A binder meeting a surface of mixed nonpolar and charged side chains has to cover the greasy parts without stranding the charges, which lose their water on burial. Here that problem is posed to a nanobody (VHH), and the target is a polymerase nucleotidyl transferase domain-containing protein from unclassified Bacillota, possibly a single domain of it.

Target sequence: MRKLVQSRLSARRALIDEAHEYVTALGRKLEIVAAVIAGSVARGDYHDGSDIDVVIVSDQLPSHPLKRAELLWSVDLTRVEPKGFTRAEFVERLRRGDPLICETVEQGYVLQDPEGFIAKLRVPHPSK

Starting nanobody: QVQLVESGGGSAQPGGSLRLSCAVSGSQSAIIRYGWFRQAPGKQRELVARIRSRNPYSNYADSVKGRFTISRDNGWNTVYLQSNSLKPEDSAVYYCNVPQVSEEYGWPLHYWGQGTQVTVSS

Predicted complex (target, then binder):
């Protein structure tokens, strides 16, 4: 049991480090509003072969889906599965209750949030 | 959506070669790249090689660099993996994979073939 827990902690650090490397490389190509790990790594139910879901928020993402995907996947051989949204798209999906977006806000592992875009969305709304 | 069928697997001696094929059919629009992955018993699925559909660049896992080559025909109807200088460690089920952009989600969904077995004798 203790060896298994230690192995999982080391695997988690390696996945998070790879996600940081991805975000750093992507940040040389576009301005990142926020970058957040979601999915199994954020929830803690990952394994050594898990892909790393990284939600990228940027207003510089192309609107055309193929061009957006080409930009997000232009960082080379990694386990990162990038999913990109503009700020407007992210907020609209959050309003609709999109499961990935809700998970990102509530449970995501924040890699970058320099202006607090994610942090502000986590603050509970004032009581009405 | 895209459909993928692998073929060309089989048995090889160490130092031998196999050419794997991935037949690509169905809707092929919005595919950003094509990849070969492999999975050995008790191990995780790993990337072997990939090639982008636009401005084609090929990337390889370190373990296969210089030995394996990913390629395709002119129409992207077939994607190949030329696997040379095979080692027992290359024994695995090999899968073809494409991420195809989904308008519903705004990011690629991954499609896989059934796989083809490669066995390199020790």
């Amino acid at each position: 049991m203790r060896k298994l827990v230690q192995s999982r902690l080391s695997a988690r650090r390696a996945l998070i480090d790879e996600a940081h490397e991805y975000v750093t490389a992507l940040g040389r190509k576009l301005e990142i509003v926020a970058a957040v790990i979601a999915g199994s790594v954020a929830r803690g139910d990952y394994h050594d072969g898990s892909d790393i879901d990284v939600v990228i928020v940027s207003d510089q993402l192309p609107s055309h889906p193929l061009k957006r995907a080409e930009l997000l996947w232009s960082v080379d051989l990694t386990r990162v599965e990038p999913k990109g949204f503009t700020r407007a798209e992210f907020v609209e999906r959050l309003r609709r209750g999109d499961p990935l977006i809700c998970e990102t806000v509530e449970q995501g592992y924040v890699l970058q949030d320099p202006e607090g875009f994610i942090a502000k969305l986590r603050v509970p709304h004032p009581s009405k | 959506q895209v459909q993928l069928v692998e073929s060309g697997g089989g048995s090889a001696q160490p130092g031998g070669s196999l050419r794997l094929s991935c037949a690509v059919s169905g809707s092929q629009s919005a595919i950003i790249r094509y990849g070969w992955f492999r999975q050995a018993p008790g191990k995780q699925r790993e990337l072997v090689a990939r090639i982008r559909s636009r401005n084609p660049y090929s990337n390889y896992a370190d373990s296969v660099k210089g030995r394996f080559t990913i390629s395709r025909d002119n129409g992207w109807n077939t994607v190949y993996l030329q696997s040379n200088s095979l080692k027992p460690e290359d024994s695995a089920v090999y899968y073809c994979n494409v991420p195809q952009v989904s308008e519903e989600y705004g990011w690629p969904l991954h499609y896989w073939g059934q796989g083809t077995q490669v066995t390199v004798s020790s």

All structures and binding changes described here are computational predictions, not observations. Numbering runs sequentially along each chain, without an antibody scheme. Every substitution is in the binder, and each step is built on and compared with the reference, the best design so far. The first reference is the starting nanobody, which cannot be placed reliably on the target.

## Step 1: R33Y/R52L

R33Y/R52L removes positive charges from CDR1 and CDR2, where neither arginine has known partners. The predicted affinity class is essentially unaltered. The variant's placement is equally uncertain, so the separate effects of tyrosine and leucine cannot be read, and the starting sequence remains the reference.

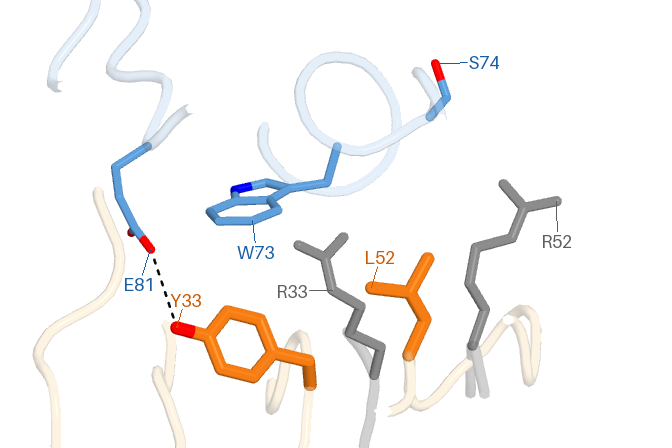
R33Y/R52L near target W73, S74 and E81, with old side chains in gray, new ones in orange and target residues in blue. These views use one predicted model apiece and draw its polar contacts as dashes; the text follows the consensus of the predictions, so the two can differ.

## Step 2: P108T

Consider P108T, at a CDR3 proline with no assignable contacts: it is predicted to worsen binding. No dependable binding mode emerges. Threonine frees the backbone and adds a hydroxyl, but whether either matters is unresolved.

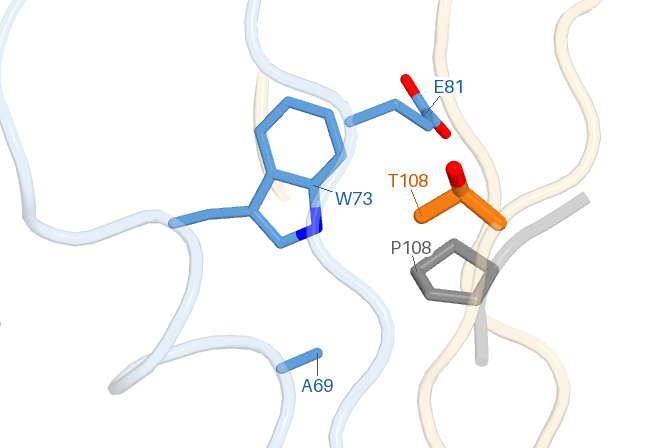
P108T with target A69, W73 and E81.

## Step 3: A30N/W107S

A30N/W107S puts polar residues in place of a CDR1 alanine and a CDR3 tryptophan, both without established contacts. Following these substitutions, the modelled complex shows impaired binding. Its geometry stays undefined. Losing the large nonpolar ring is a plausible cause, although A30N may contribute.

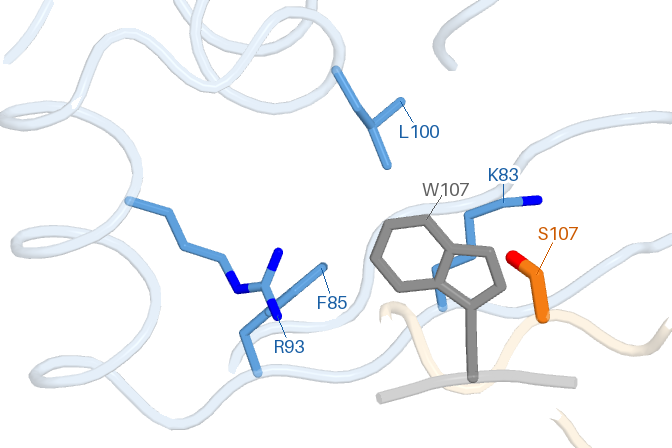
W107S with target K83, F85, R93 and L100.

## Step 4: W107D

W107D exchanges the same tryptophan, alone this time, for a short acid. Carrying it, the nanobody is predicted to be a weaker binder than the reference. No contacts can be assigned, but together with the serine variant this suggests that small polar residues suit position 107 poorly.

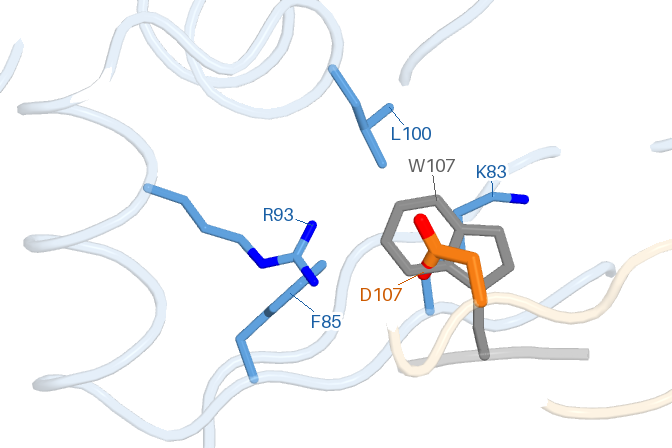
W107D with target K83, F85, R93 and L100.

## Step 5: I32M/P108W

I32M/P108W alters a CDR1 isoleucine and the CDR3 proline, whose partners are unknown. Introducing the pair decreases predicted affinity. The variant finds no settled position on the target. Flexible methionine and bulky tryptophan are both hydrophobic, so that property alone appears insufficient here.

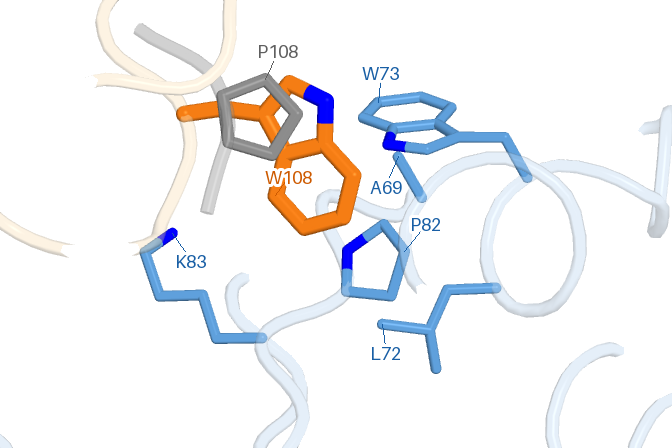
P108W with target A69, L72, W73, P82 and K83.

## Step 6: Y105D

Y105D turns a CDR3 tyrosine of undetermined contacts into an acid. The computed affinity class is compromised. There is no reliable structure to explain this, though one possibility is repulsion within a loop that already carries E103 and E104.

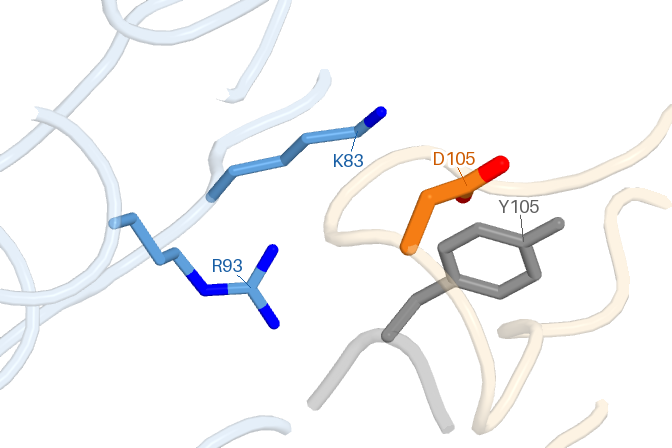
Y105D with target K83 and R93.

## Step 7: W107R

Consider W107R, which gives the still unplaced tryptophan position a long, positively charged side chain. It tends to worsen binding in the prediction, and the orientation remains unresolved. With both charges now disfavored, a need for nonpolar character is the simplest inference.

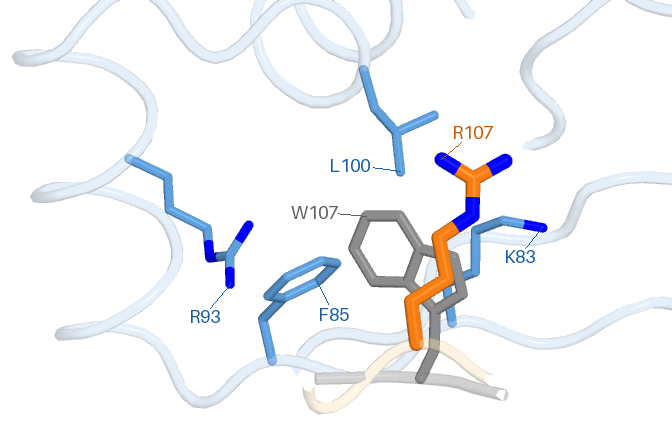
W107R with target K83, F85, R93 and L100.

## Step 8: I31A/P108V

I31A/P108V shortens a CDR1 isoleucine and replaces the CDR3 proline, neither with defined partners. Following this pair, predicted binding is about unchanged. A placement does emerge, in which V108 rests against target W73 and A31 makes no consistent contact. Valine suits an indole neighbor chemically, but brings no evident net gain in this pairing, and the reference stays.

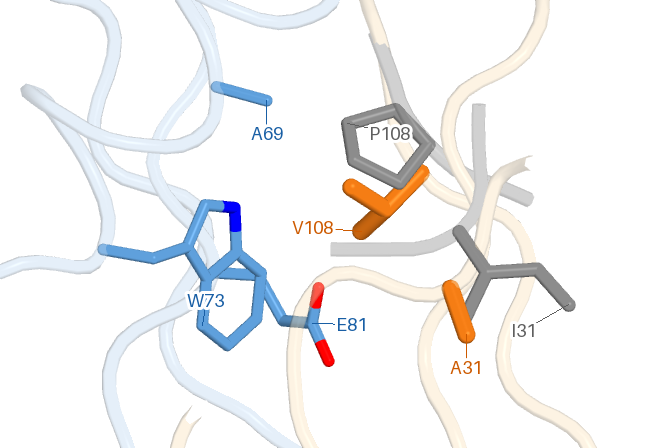
I31A/P108V with target A69, W73 and E81.

## Step 9: A30P/R33S

A30P/R33S changes two CDR1 residues that have no known contacts in the reference. Carrying both, the binder is probably weaker, according to the prediction. It cannot be positioned with confidence, so loop stiffening by proline and loss of the arginine remain inseparable explanations.

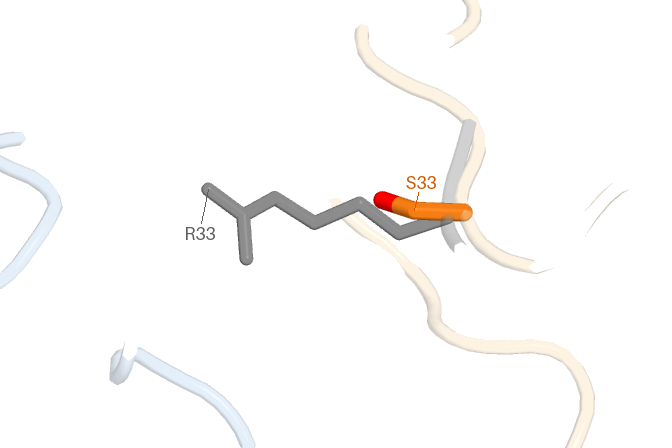
R33S, with the old binder superposed on the new pose and no target residue close enough to draw.

## Step 10: I32F/P108A

I32F/P108A puts an aromatic ring in CDR1 and a methyl side chain in CDR3, again at positions without assigned partners. Introducing them increases predicted affinity, and this design becomes the reference.

The binder now has a defined placement. F32 lies against A69, E70 and W73 of a target helix, while A108 only grazes W73. The small target alanine plausibly leaves room for a flat ring beside the indole. F32 makes the more extensive contact, but neither substitution is tested alone, and relief of the proline's backbone constraint could also matter.

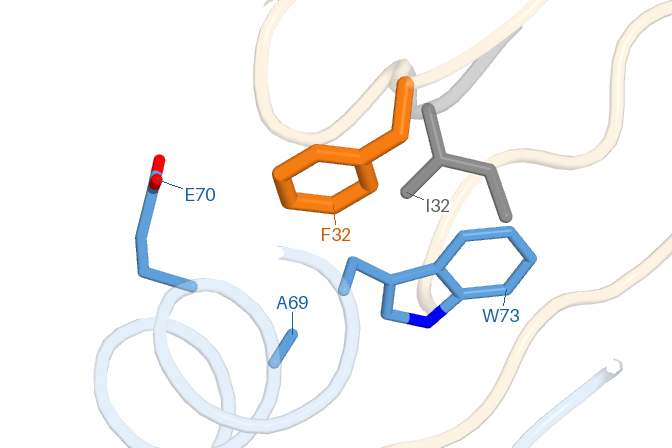
I32F with target A69, E70 and W73, the old binder superposed on the new pose.

## Step 11: R52F/Y105T

R52F/Y105T replaces a CDR2 arginine that leans on target D76 and a CDR3 tyrosine with no persistent target contact. The predicted affinity class is compromised. The placement becomes uncertain again. A rigid phenyl ring may fit badly against this acidic loop position, although this step alone cannot clear Y105T.

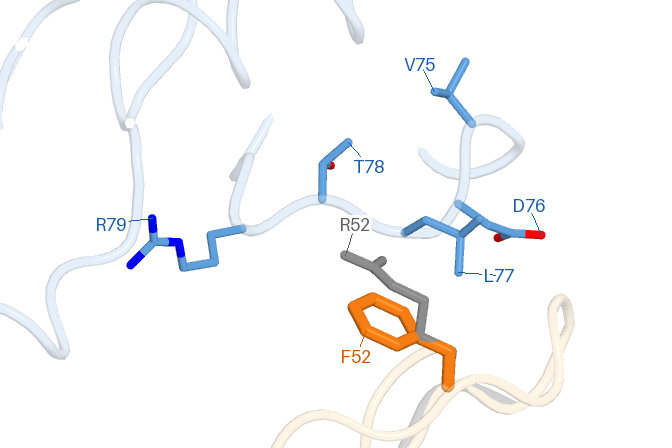
R52F with target V75 through R79, the variant superposed on the earlier design's pose.

## Step 12: F32H/E103L

Consider F32H/E103L, where the phenylalanine covers target A69, E70 and W73 and the CDR3 glutamate touches target L66. The pair is expected to worsen binding, and no trustworthy arrangement survives. Histidine is smaller and more polar than phenylalanine and may cover the helix less well. Leucine looks a natural partner for L66, but any benefit is hidden in the combined result.

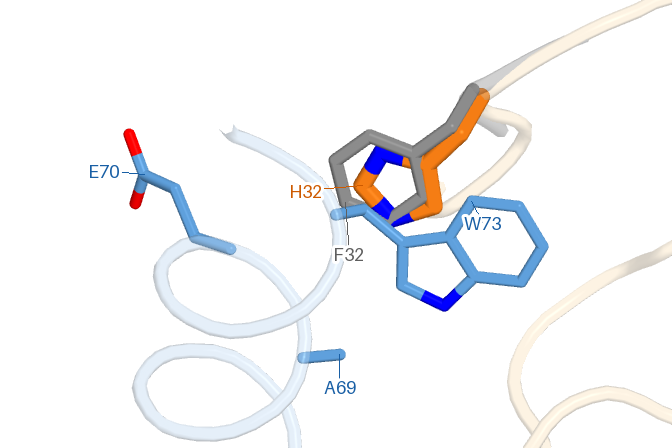
F32H with target A69, E70 and W73.

## Step 13: F32W/R54K

F32W/R54K enlarges the ring on the target helix and changes the CDR2 arginine that forms a salt bridge with target E70. Following these substitutions, the complex shows impaired binding in the model and loses its defined geometry. Both look conservative, yet tryptophan may crowd the helix, and lysine lacks arginine's forked hydrogen-bonding group. Either could be responsible.

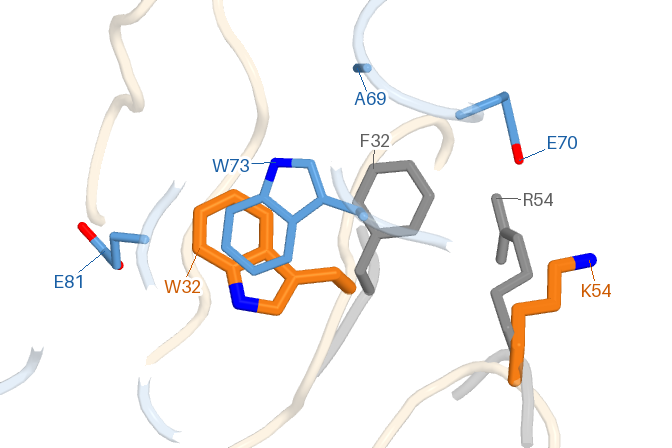
F32W/R54K with target A69, E70, W73 and E81, the variant superposed on the earlier design's pose.

## Step 14: A30T/V101S

A30T/V101S adds hydroxyls at a CDR1 alanine that brushes target L66 and a CDR3 valine seated on target A69 and W73. Carrying both, the binder is predicted to be far weaker than the reference. New contacts cannot be assigned. Serine probably removes nonpolar cover from the patch that F32 also uses, though A30T may share the cost.

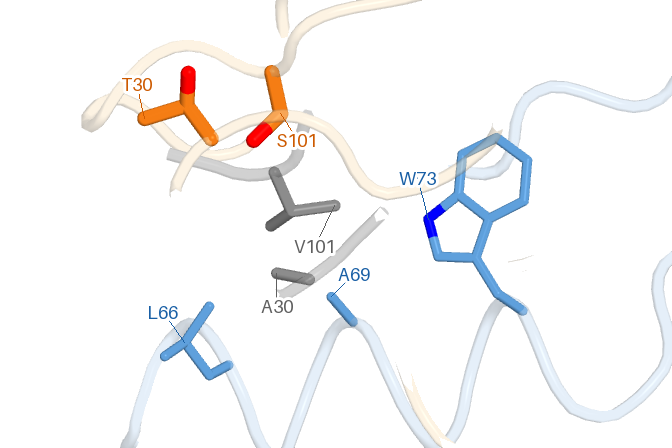
A30T/V101S with target L66, A69 and W73.

## Step 15: Y57W/S102F

Y57W/S102F places large aromatics at a CDR2 tyrosine that contacts target L77 and a CDR3 serine with no steady partner. Introducing them sharply decreases predicted affinity. The binding mode is lost. Added bulk might obstruct the target loop or reshape CDR3, but the contacts do not settle which.

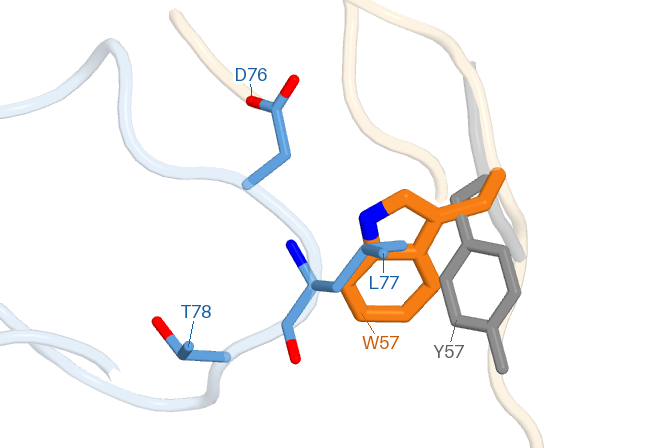
Y57W with target D76, L77 and T78, the variant superposed on the earlier design's pose.

## Step 16: R52T/Y105T

R52T/Y105T puts threonines at the arginine lying against target D76 and the tyrosine that lacks a lasting contact. The predicted affinity class is improved, and the pair joins I32F/P108A in the reference.

T52 touches target D76 and L77 only lightly, and T105 still has no steady partner. Elsewhere, binder R33 gains a hydrogen bond to the backbone of target V80, and binder N59 gains one to target T78. R33 also gives up a salt bridge with target E81, and binder W107 leaves target R93.

Because step 11 also carries Y105T, the opposite outcomes trace to position 52, where threonine is preferred to phenylalanine. A short side chain may let the target loop settle closer to neighboring binder residues. The contribution of Y105T itself remains unknown.

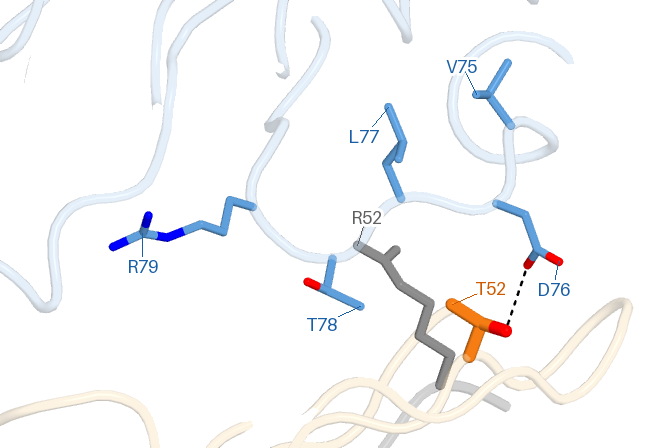
R52T with target V75 through R79.

## Step 17: W107L

Consider W107L, at a tryptophan that now contacts target K83, F85 and L100. It tends to improve predicted binding, and the variant becomes the reference. L107 retains only the contact with K83, so added packing does not explain the gain. Leucine stays nonpolar, unlike the serine, aspartate and arginine tried in the starting background, and may be easier to accommodate than an indole beside the lysine's hydrocarbon stem.

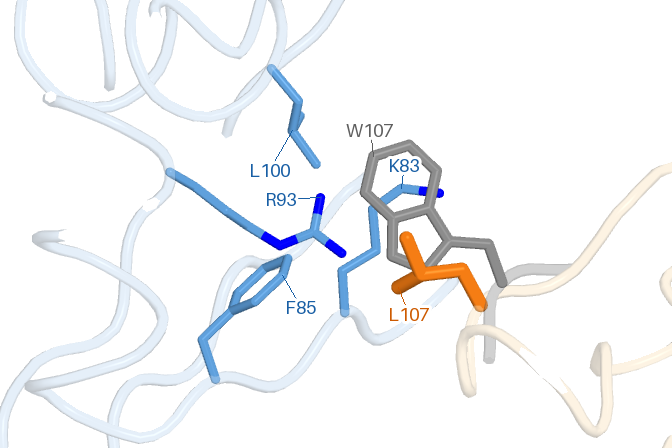
W107L with target K83, F85, R93 and L100.

## The resulting design

The best design overall carries I32F/R52T/Y105T/W107L/P108A. It is predicted to bind far better than the starting nanobody, with an interface modelled at moderate confidence.

Final nanobody: QVQLVESGGGSAQPGGSLRLSCAVSGSQSAIFRYGWFRQAPGKQRELVARITSRNPYSNYADSVKGRFTISRDNGWNTVYLQSNSLKPEDSAVYYCNVPQVSEETGLALHYWGQGTQVTVSS

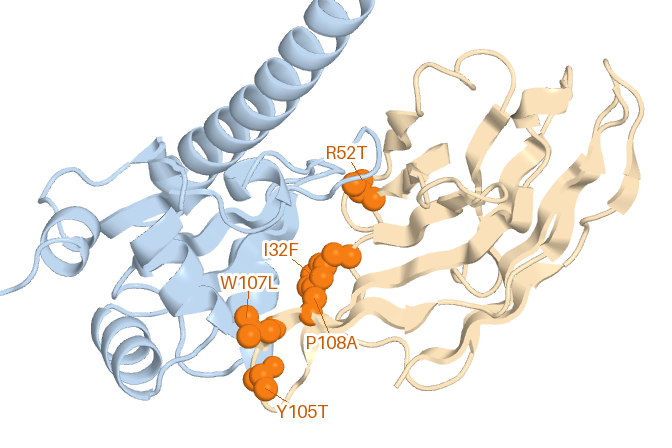
The whole final complex, with the target in pale blue, the binder in pale orange and side chains that differ from the start as orange spheres.

## What this target wants

The predictions favor a nonpolar cluster around target W73, supplied by binder F32, P99, V101 and A108, with F32 and V101 also covering target A69. The preferred combination is phenylalanine at 32, valine at 101 and a small residue at 108. At the edges of this helix, binder R54 pairs with target E70 and binder E103 touches target L66.

The adjoining target loop and strand call for hydrogen-bond donors. Binder R33 lies on target W73 and T78 and bonds to the backbone of L77, T78 and V80. Binder R50 bonds to the T78 backbone and forms a salt bridge with target D51, while binder N59 and Y57 also engage T78. Binder H110 hydrogen-bonds to target E81, and framework Q44 meets target H47. Several of these residues are never varied, so their importance rests on the modelled structure.

The predictions further favor a short side chain at binder position 52 and a medium aliphatic one at 107. They disfavor phenylalanine at 52, polar or charged residues at 107, aspartate at 105 and threonine at 108. With less certainty, since the evidence comes from paired substitutions, they also argue against other rings at 32, a polar residue at 101, lysine at 54 and extra aromatic bulk at 57 and 102.